Design review: a minibinder against a DUF1722 domain-containing protein

The target is the DUF1722 domain-containing protein from Liquorilactobacillus capillatus, and the sequence used may be one domain of it.

Target sequence: MNKYWVMARSQSIYEKIKKIATSGQSENEKERTYRSLLAEATQMTPTIVTLRNTYQHVWGYYKKKATMAEKEFYLEELAQLSLKKDRLGPFLAHLAVKYQVQYLLRSRLITDYLTIVDSSTNYFN

Starting binder sequence: MKLTIAEQAEIYAKRFSKEFKEETGKELKDLSESEFFEAAEKYFKRVLGNNISPSKRRSLIFNVFLLVFWD

The two are predicted to dock like this:
């Protein structure tokens, strides 16, 4: 659900959440820690570095299915990624719909793009 | 008990995921959170029954949730 949304903001918070499962905390404390870390991530903004890393992980879901044109567009947009001109995020969200990748379709990172740019985006002329 | 709750959760995450995939054709991570907790409650009640307290069962389920959704 929130994994890639958090990863796009902080690898450190993502890693802390993963470690909750193996911690010695009580169940109530684990849930509180989980919610606190999610809230902390909400106060952060993605950087080019964290976004690039996150998008590369998301791309992994499409590697075996993607067409040559889709791969070329991915590589081009990844190389020129900027926070002001991010065509890669909306493109990856489109691919989640095209390839029906349920985990990504439930991921907040992806659904945020689908609600913002749904009808205005043309990925292929 | 020789295993910690965390170690048990790792074992059960694999067993639950495998059984769920065999029965439904779906991955656990493809469920919504509410669907996951519903399926997990049913699974752990069936496989552990009265051999585990409700509090410990909830702890196992939450740890499995983290292992599945945050891997």
């Amino acid at each position: 659900m929130n994994k890639y949304w958090v990863m796009a903001r902080s690898q450190s918070i993502y890693e802390k959440i993963k470690k909750i499962a193996t911690s010695g905390q009580s169940e109530n404390e684990k849930e509180r820690t989980y919610r606190s870390l999610l809230a902390e991530a909400t106060q952060m903004t993605p950087t080019i570095v964290t976004l690039r890393n996150t998008y590369q992980h998301v791309w992994g879901y499409y590697k075996k299915k993607a067409t040559m044109a889709e791969k070329e567009f991915y590589l081009e947009e990844l190389a020129q990624l900027s926070l002001k001109k991010d065509r890669l995020g909306p493109f990856l969200a489109h691919l989640a719909v095209k390839y029906q990748v349920q985990y990504l379709l439930r991921s907040r990172l992806i659904t945020d793009y689908l609600t913002i740019v749904d009808s205005s985006t043309n990925y292929f002329n | 008990m020789k295993l910690t709750i965390a170690e048990q959760a790792e074992i059960y995450a694999k067993r639950f995921s495998k059984e769920f995939k065999e029965e439904t054709g779906k991955e656990l991570k493809d469920l919504s959170e509410s669907e996951f907790f519903e399926a997990a409650e049913k699974y752990f009640k069936r496989v552990l029954g009265n051999n585990i307290s409700p509090s410990k069962r909830r702890s196992l389920i939450f740890n499995v949730f983290l292992l599945v959704f945050w891997d």

Every structure described here, and every gain, loss or neutral result, is a computational estimate and not a laboratory measurement.

The first step makes two changes at the end of the binder: W to F at position 70, the last part of helix 3, and D to N at position 71, in the loop after it. In the starting design W70 packs against the target's N2, K3, V6, Y14, I17, Y34 and L38 and hydrogen-bonds to Y34, while its backbone bonds to Y14. The backbone of D71 bonds to K3 and Y14. W70F with D71N, against the target: predicted unfavorable, by a clear margin. F70 keeps much of the packing but no longer reaches V6 or L38, and its side chain cannot hydrogen-bond to Y34. That probably contributes, though the two changes came together and cannot be separated here. The starting design remains the current lead.

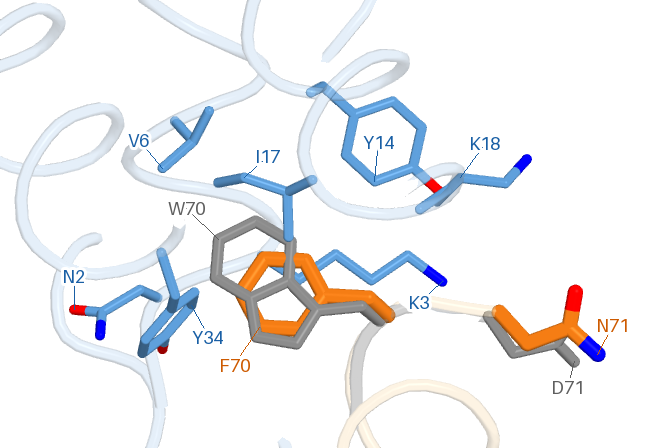
W70F and D71N in close-up, with the old side chains in gray, the new ones in orange and the target's residues, including N2, Y14, I17 and Y34, in blue. Only one of the repeated predictions is pictured each time, with dashes for its possible hydrogen bonds; a bond that most other predictions lack is treated as absent in the text.

The next step changes A to L at position 6 of the binder, in helix 1. A6 is a small residue resting against the target's T22. Variant A6L, scored against the target: a clear predicted loss in affinity. L6 still meets T22 and adds contact with A21, so the loss does not come from missing packing. Elsewhere, the backbone bond from the binder's D71 to the target's Y14 disappears. A likely reading is that the larger side chain asks for more room than this spot offers. The starting design stays in the lead.

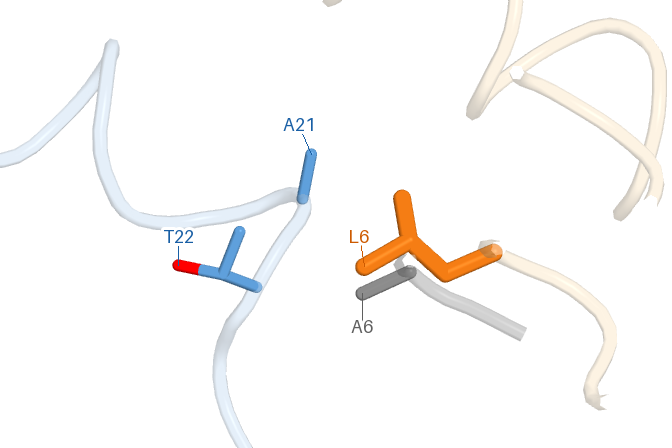
A6L beside the target's A21 and T22.

Now K becomes I at position 29, in the loop before the binder's helix 2. K29 lies against the aromatic ring of the target's Y103. As a result of K29I, predicted affinity decreases, again clearly. I29 still packs against Y103, so the listed contacts do not explain the drop. The plain chemical difference is that isoleucine is greasy and uncharged where lysine carries a positive charge, and that may matter here. The change is not kept.

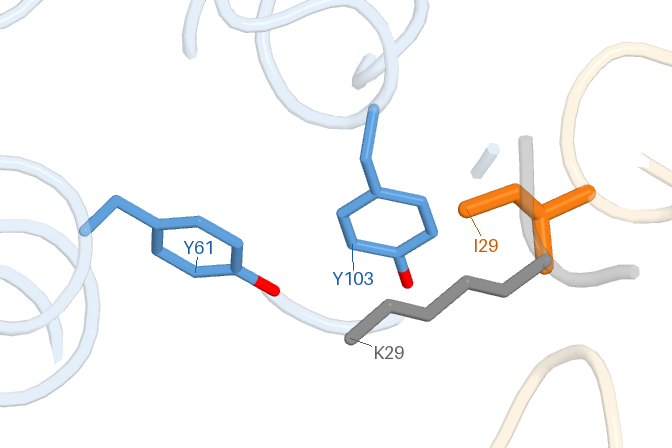
K29I near the target's Y61 and Y103.

Position 63, in helix 3, goes from N to W. N63 is a modest polar residue whose side chain hydrogen-bonds to the target's K30. N63W against the target: predicted unfavorable, and strongly so. The model finds no dependable placement for the altered binder, so there are no new contacts to read. Tryptophan is far bulkier than asparagine, and its size is the likeliest source of trouble. The current lead is unchanged.

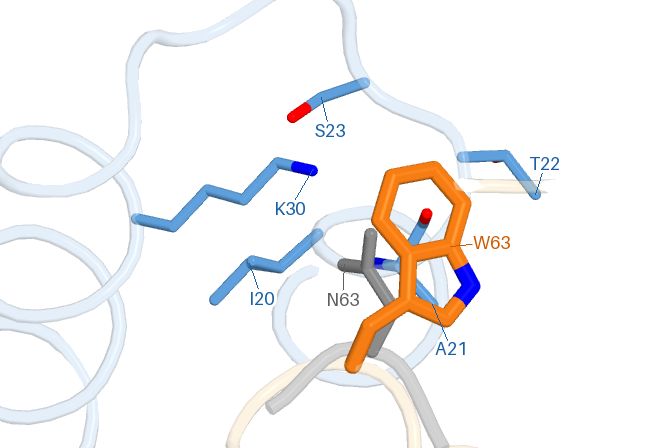
N63W, drawn with the target's I20, A21, T22, S23 and K30.

The following step takes W to F at position 70 alone, leaving D71 in place. The old contacts are those already described: broad packing from N2 to L38 on the target, the side-chain hydrogen bond to Y34 and the backbone bond to Y14. Variant W70F, scored against the target: a large predicted loss in affinity. The predicted complex is no longer settled enough to assign contacts to F70. Phenylalanine is aromatic too, but it is smaller and has no polar group to offer Y34, which fits the loss. Why this single change fares worse than the earlier pair is not something the contacts explain. The starting design still leads.

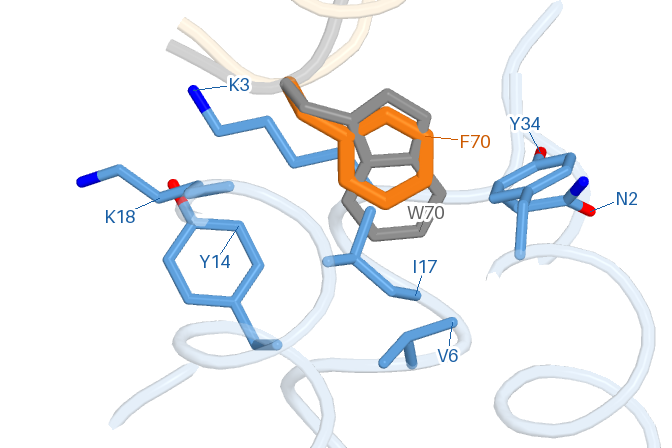
W70F on its own, with the target's N2, K3, V6, Y14, I17, K18 and Y34.

At position 66, also in helix 3, L is replaced by S. L66 is a greasy residue packed against the target's I20, A21 and Y34. As a result of L66S, predicted affinity falls sharply. The binder again has no well-defined position on the target. Serine is small and polar, so it probably cannot replace the greasy contact that leucine makes with this patch. The lead carries on as before.

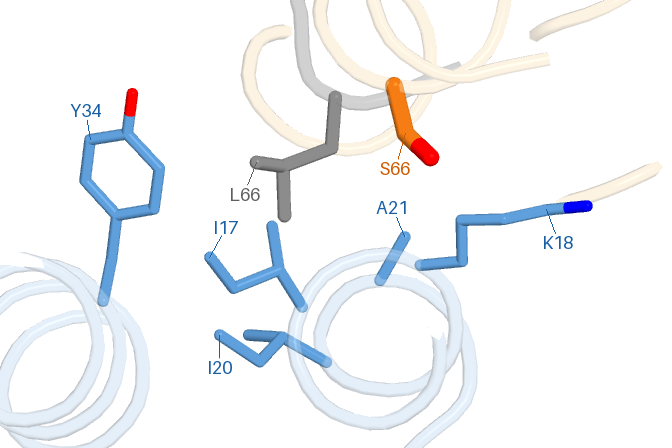
L66S facing the target's I17, K18, I20, A21 and Y34.

Two changes arrive together in the next step: D to I at position 30, in the loop before helix 2, and D to A at position 71, in the loop at the end. D30 packs against the target's Q102, its side chain hydrogen-bonds to the backbone of Y103, and its own backbone bonds to R106. D71 reaches K3 and Y14 through its backbone. D30I with D71A, against the target: predicted favorable, a clear gain. I30 now packs on both Q102 and Y103 and keeps the backbone bond to R106, while A71 keeps both of its backbone bonds. Some contacts go, namely E33 with M1 and the backbone bond from F69 to Y103. Greasy contact with Y103 may help, but the two changes were made together and the credit cannot be divided. The pair becomes the current lead.

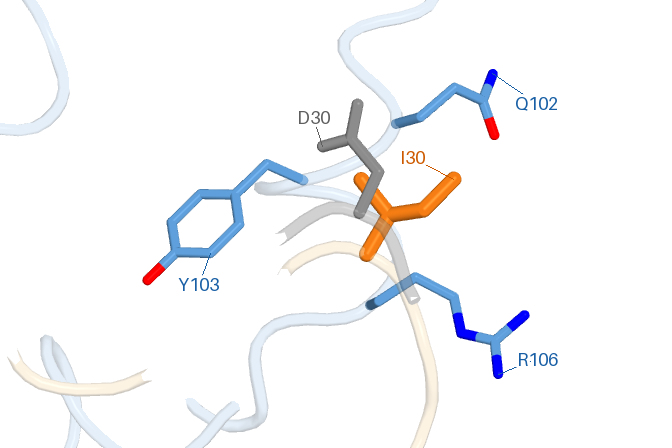
D30I next to the target's Q102, Y103 and R106.

On this new lead, W becomes Y at position 70. W70 packs on the same seven target residues as before and hydrogen-bonds to Y34. Variant W70Y, scored against the target: a large predicted loss in affinity. Y70 retains the hydrogen bond to Y34 and gains a backbone bond to Y14, but it loses touch with V6 and L38. The binder's E33 picks up a salt bridge with the target's R35, while I5 and N63 both lose contact with E27. Since the polar link to Y34 survives, the smaller ring's shorter reach is the more likely problem. The lead keeps its tryptophan.

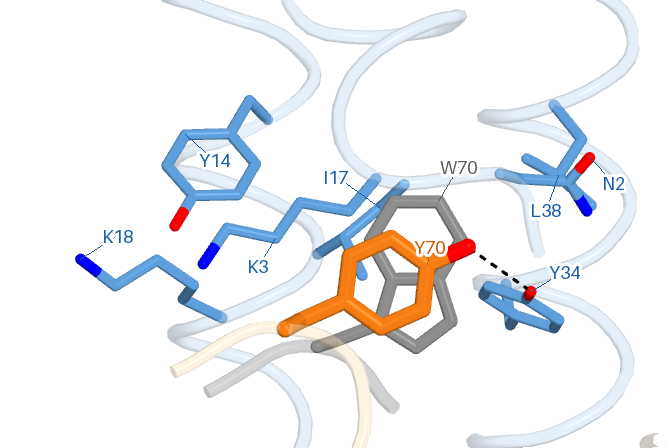
W70Y among the target's N2, K3, Y14, I17, K18, Y34 and L38.

Helix 2 is next, with E to V at position 35. E35 forms a salt bridge with the target's R106. As a result of E35V, predicted affinity holds at about the same level. V35 makes no lasting contact with the target, as expected of a side chain with no charge to offer an arginine. The inference is that this salt bridge contributes little to the predicted binding. Without a gain, the change is not carried forward.

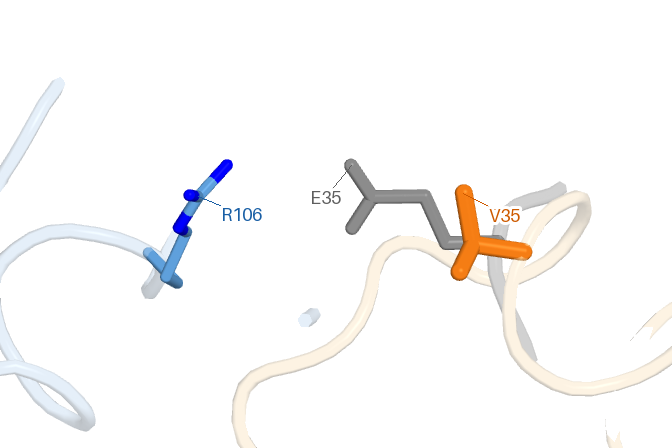
E35V and the target's R106.

W to F at position 70 is then tried again, this time on the lead that carries I30 and A71. The tryptophan's contacts are the seven packing partners and the hydrogen bond to Y34. W70F against the target: predicted unfavorable, by a large margin. This time the pose can be read. F70 packs on N2, K3, Y14, I17 and Y34 and has a backbone bond to Y14, but V6, L38 and the side-chain bond to Y34 are gone. The accompanying shifts at E33, I5 and N63 match those seen with tyrosine. Lost size is the common thread between the two replacements, and it is the likely reason. W70 stays.

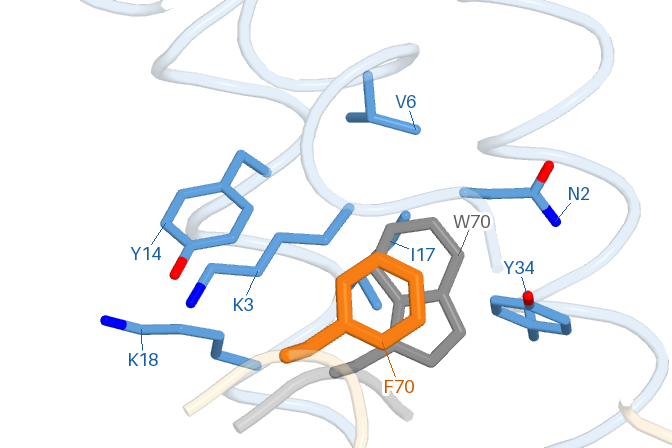
W70F in the later background, with the target's N2, K3, V6, Y14, I17, K18 and Y34.

In the end loop, A changes to R at position 71. A71 touches the target only through its backbone, which bonds to K3 and Y14. Variant A71R, scored against the target: a clear predicted gain in affinity. R71 keeps the backbone bond to K3 and loses the one to Y14, and no steady side-chain contact with the target appears. The contacts therefore do not explain the improvement. The change is adopted, and the current lead now carries I30 and R71.

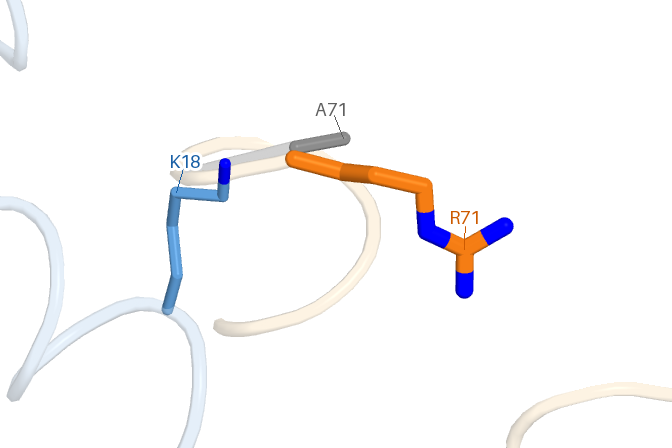
A71R, shown with the target's K18.

Position 6 in helix 1 comes up again, now A to S. In the current lead A6 makes only slight contact with the target's A21 and K30. As a result of A6S, predicted affinity stays about where it was. The serine side chain hydrogen-bonds to the backbone of A21 and to K30, yet these additions bring no predicted benefit. Polar bonds made at a surface often replace bonds to water, which may be why they count for little. Alanine stays in the lead.

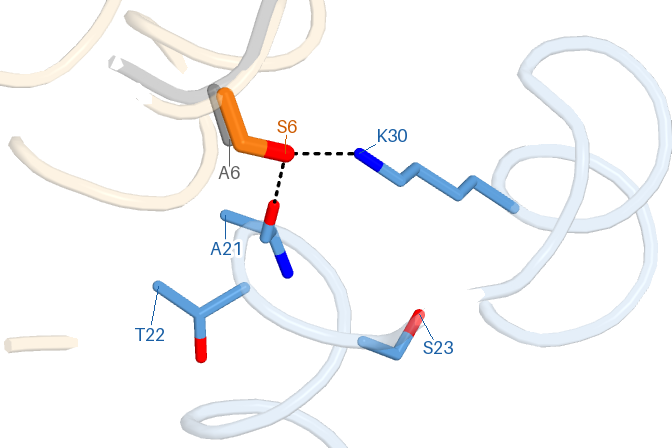
A6S with the target's A21, T22, S23 and K30.

The same position then goes from A to W, the largest side chain available. The starting point is again an alanine with only light contact to A21 and K30. A6W against the target: predicted unfavorable, and severely. W6 packs on A21 and T22, and the binder's E33 gains hydrogen bonds to N2 and Y34. In exchange, I5 loses its packing on E27 and L66 loses its packing on Y34. The likely cause is bulk, with the large ring disturbing neighbors that were already well placed. The lead does not move.

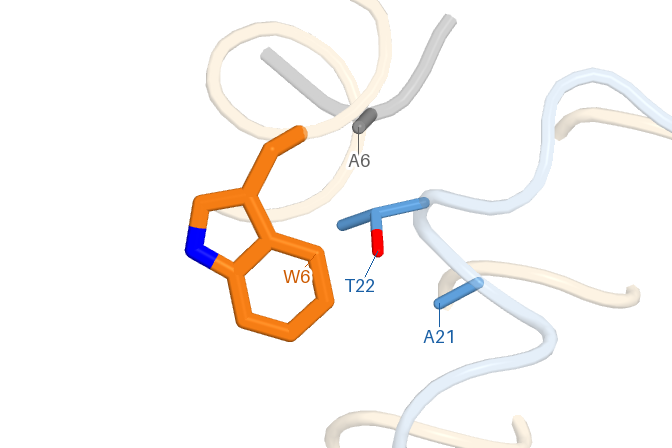
A6W near the target's A21 and T22, with the old binder laid onto the new pose.

Another step pairs A to P at position 6 with S to A at position 59, in helix 3. A6 has its slight contacts with A21 and K30, and S59 packs on the target's E27. Variant A6P with S59A, scored against the target: no real change in predicted affinity. P6 grazes A21, E27 and K30, and A59 still packs on E27. Both replacements are small and leave the contacts nearly as they were, which fits a neutral result, although opposing effects could also cancel. Neither change is kept.

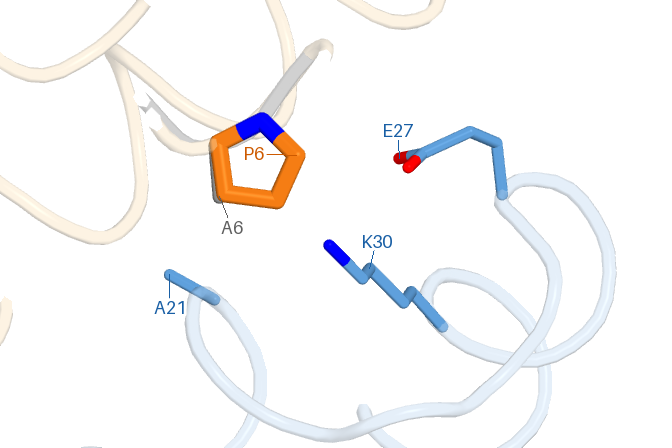
A6P beside the target's A21, E27 and K30.

L gives way to P at position 67, well inside helix 3. L67 makes only minor contact with the target's A21. As a result of L67P, predicted affinity drops heavily. The model gives no reliable placement for the binder. Since so little target contact was at stake, the cause probably lies in the binder itself: proline fits poorly within a helix, and this helix carries much of the interface. The lead is retained.

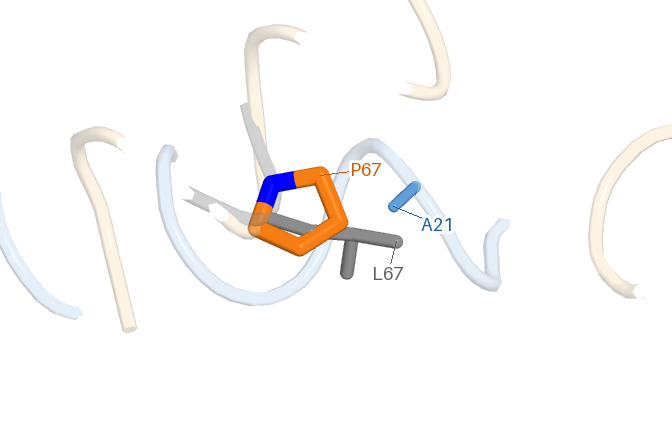
L67P and the target's A21.

Back at position 66, L is exchanged for I, a side chain of the same size and greasiness but a different shape. L66 packs on the target's I20, A21 and Y34. L66I against the target: predicted favorable, a clear gain. I66 keeps those three contacts and adds I17 and K18. Around it, A6 now packs on T22, R58 packs on E27 in place of its salt bridge with E31, and S59 trades its packing on E27 for a side-chain bond to the backbone of Q25. I5 also loses E27. The broader greasy contact is the likely source of the gain. The current lead now has I30, R71 and I66.

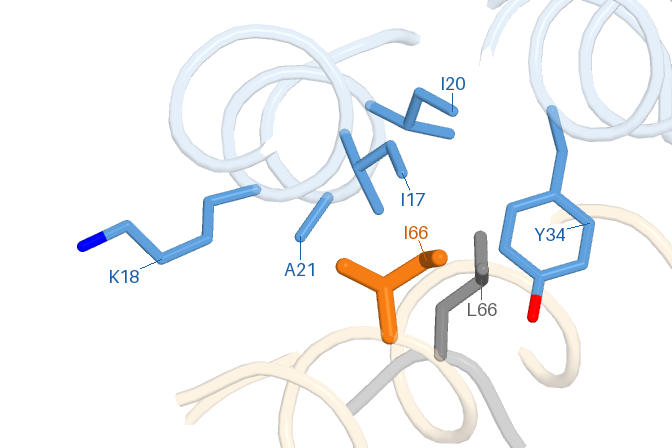
L66I against the target's I17, K18, I20, A21 and Y34.

The next change reverses a charge, R to E at position 58 in helix 3. R58 packs on the target's E27. Variant R58E, scored against the target: a large predicted loss in affinity. E58 still lies against E27, so the contact remains while its character changes. Two negative side chains now sit together where opposite charges did before, and repulsion is the likely reason. The arginine is kept.

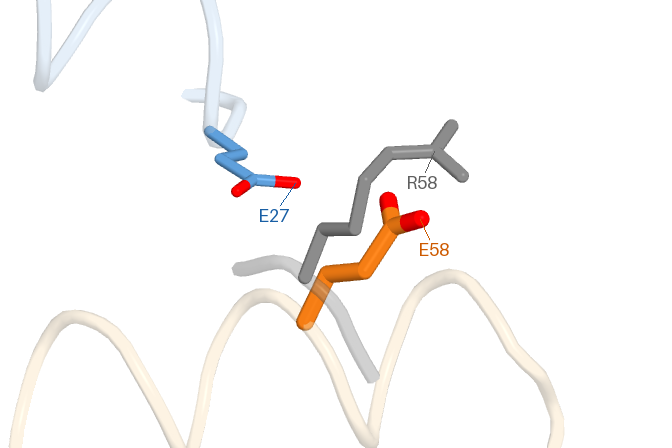
R58E opposite the target's E27.

In helix 1, I is changed to S at position 5. I5 packs on the target's G24. As a result of I5S, predicted affinity decreases greatly. S5 manages only a slight touch on S23, and the bond from N63's side chain to the backbone of S23 is lost as well. Serine is smaller and more polar, so it likely cannot supply the greasy packing that isoleucine gave. The lead is unchanged.

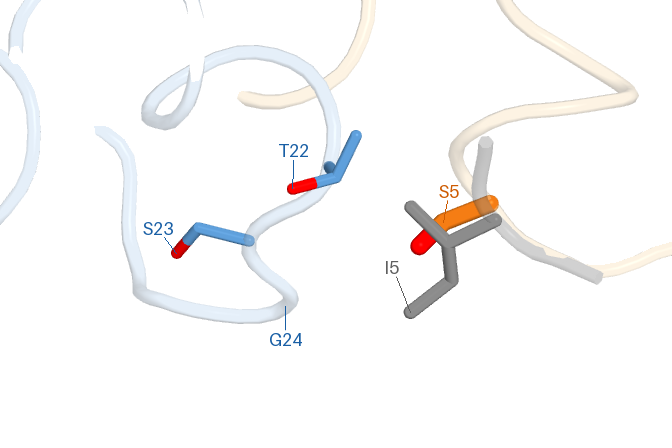
I5S near the target's T22, S23 and G24.

The last step puts W in place of I at position 66. I66 packs on I17, K18, I20, A21 and Y34 of the target. I66W against the target: predicted unfavorable, by a wide margin. W66 packs on I17, I20, A21 and K30, and its side chain bonds to the backbone of I17, but it gives up K18 and Y34. A6 also loses T22, and S59 loses its bonds to Q25 and K30. The tryptophan is probably too large for a place that isoleucine fills well. The change is dropped.

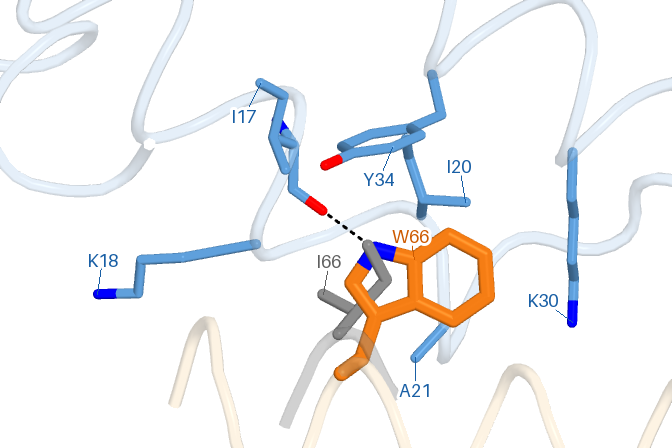
I66W with the target's I17, K18, I20, A21, K30 and Y34.

The best design overall is therefore the one carrying D30I, D71R and L66I relative to the start, and it is predicted to bind far better than the starting design.

Final binder sequence: MKLTIAEQAEIYAKRFSKEFKEETGKELKILSESEFFEAAEKYFKRVLGNNISPSKRRSLIFNVFILVFWR

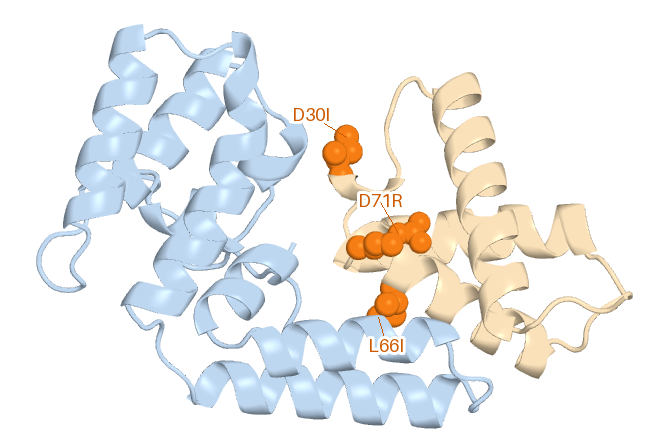
The whole final complex, with the target in pale blue, the binder in pale orange and the side chains that differ from the start as orange spheres.

For the next design against this target, the predictions favor building around helix 3 of the binder. Position 70 wants tryptophan: it fills a site lined by the target's N2, K3, V6, Y14, I17, Y34 and L38, and neither phenylalanine nor tyrosine replaces it in any background tried. Position 66 wants a greasy side chain of middle size. Leucine serves, isoleucine is predicted to do better, serine is too small and polar, and tryptophan is too big. F62 and F65 also pack on the target, around Y34, but neither was varied, so their importance is untested.

Around that core, the target's E27 favors a positive neighbor, and R58 should not become acidic. Position 5 should stay greasy, since isoleucine was far better than serine. Position 6 should stay small: alanine and serine score alike, leucine costs affinity and tryptophan costs much more. Proline there was neutral only alongside S59A, so that evidence is weaker. N63 suits its polar surroundings near K30, and tryptophan there is poorly tolerated. Proline should be kept out of the middle of helix 3, as position 67 suggests.

In the loops, lysine at 29 is preferred to isoleucine, although the contacts do not say why. Isoleucine at 30 packs well on Q102 and Y103, but its benefit was only seen together with D71A. Arginine at 71 improves on alanine for reasons the contacts leave open. The salt bridge from E35 to R106 appears dispensable, which makes position 35 a reasonable place to adjust other properties of the binder. Overall, the predictions reward well-fitted greasy contact and compatible charge more than extra hydrogen bonds or sheer bulk.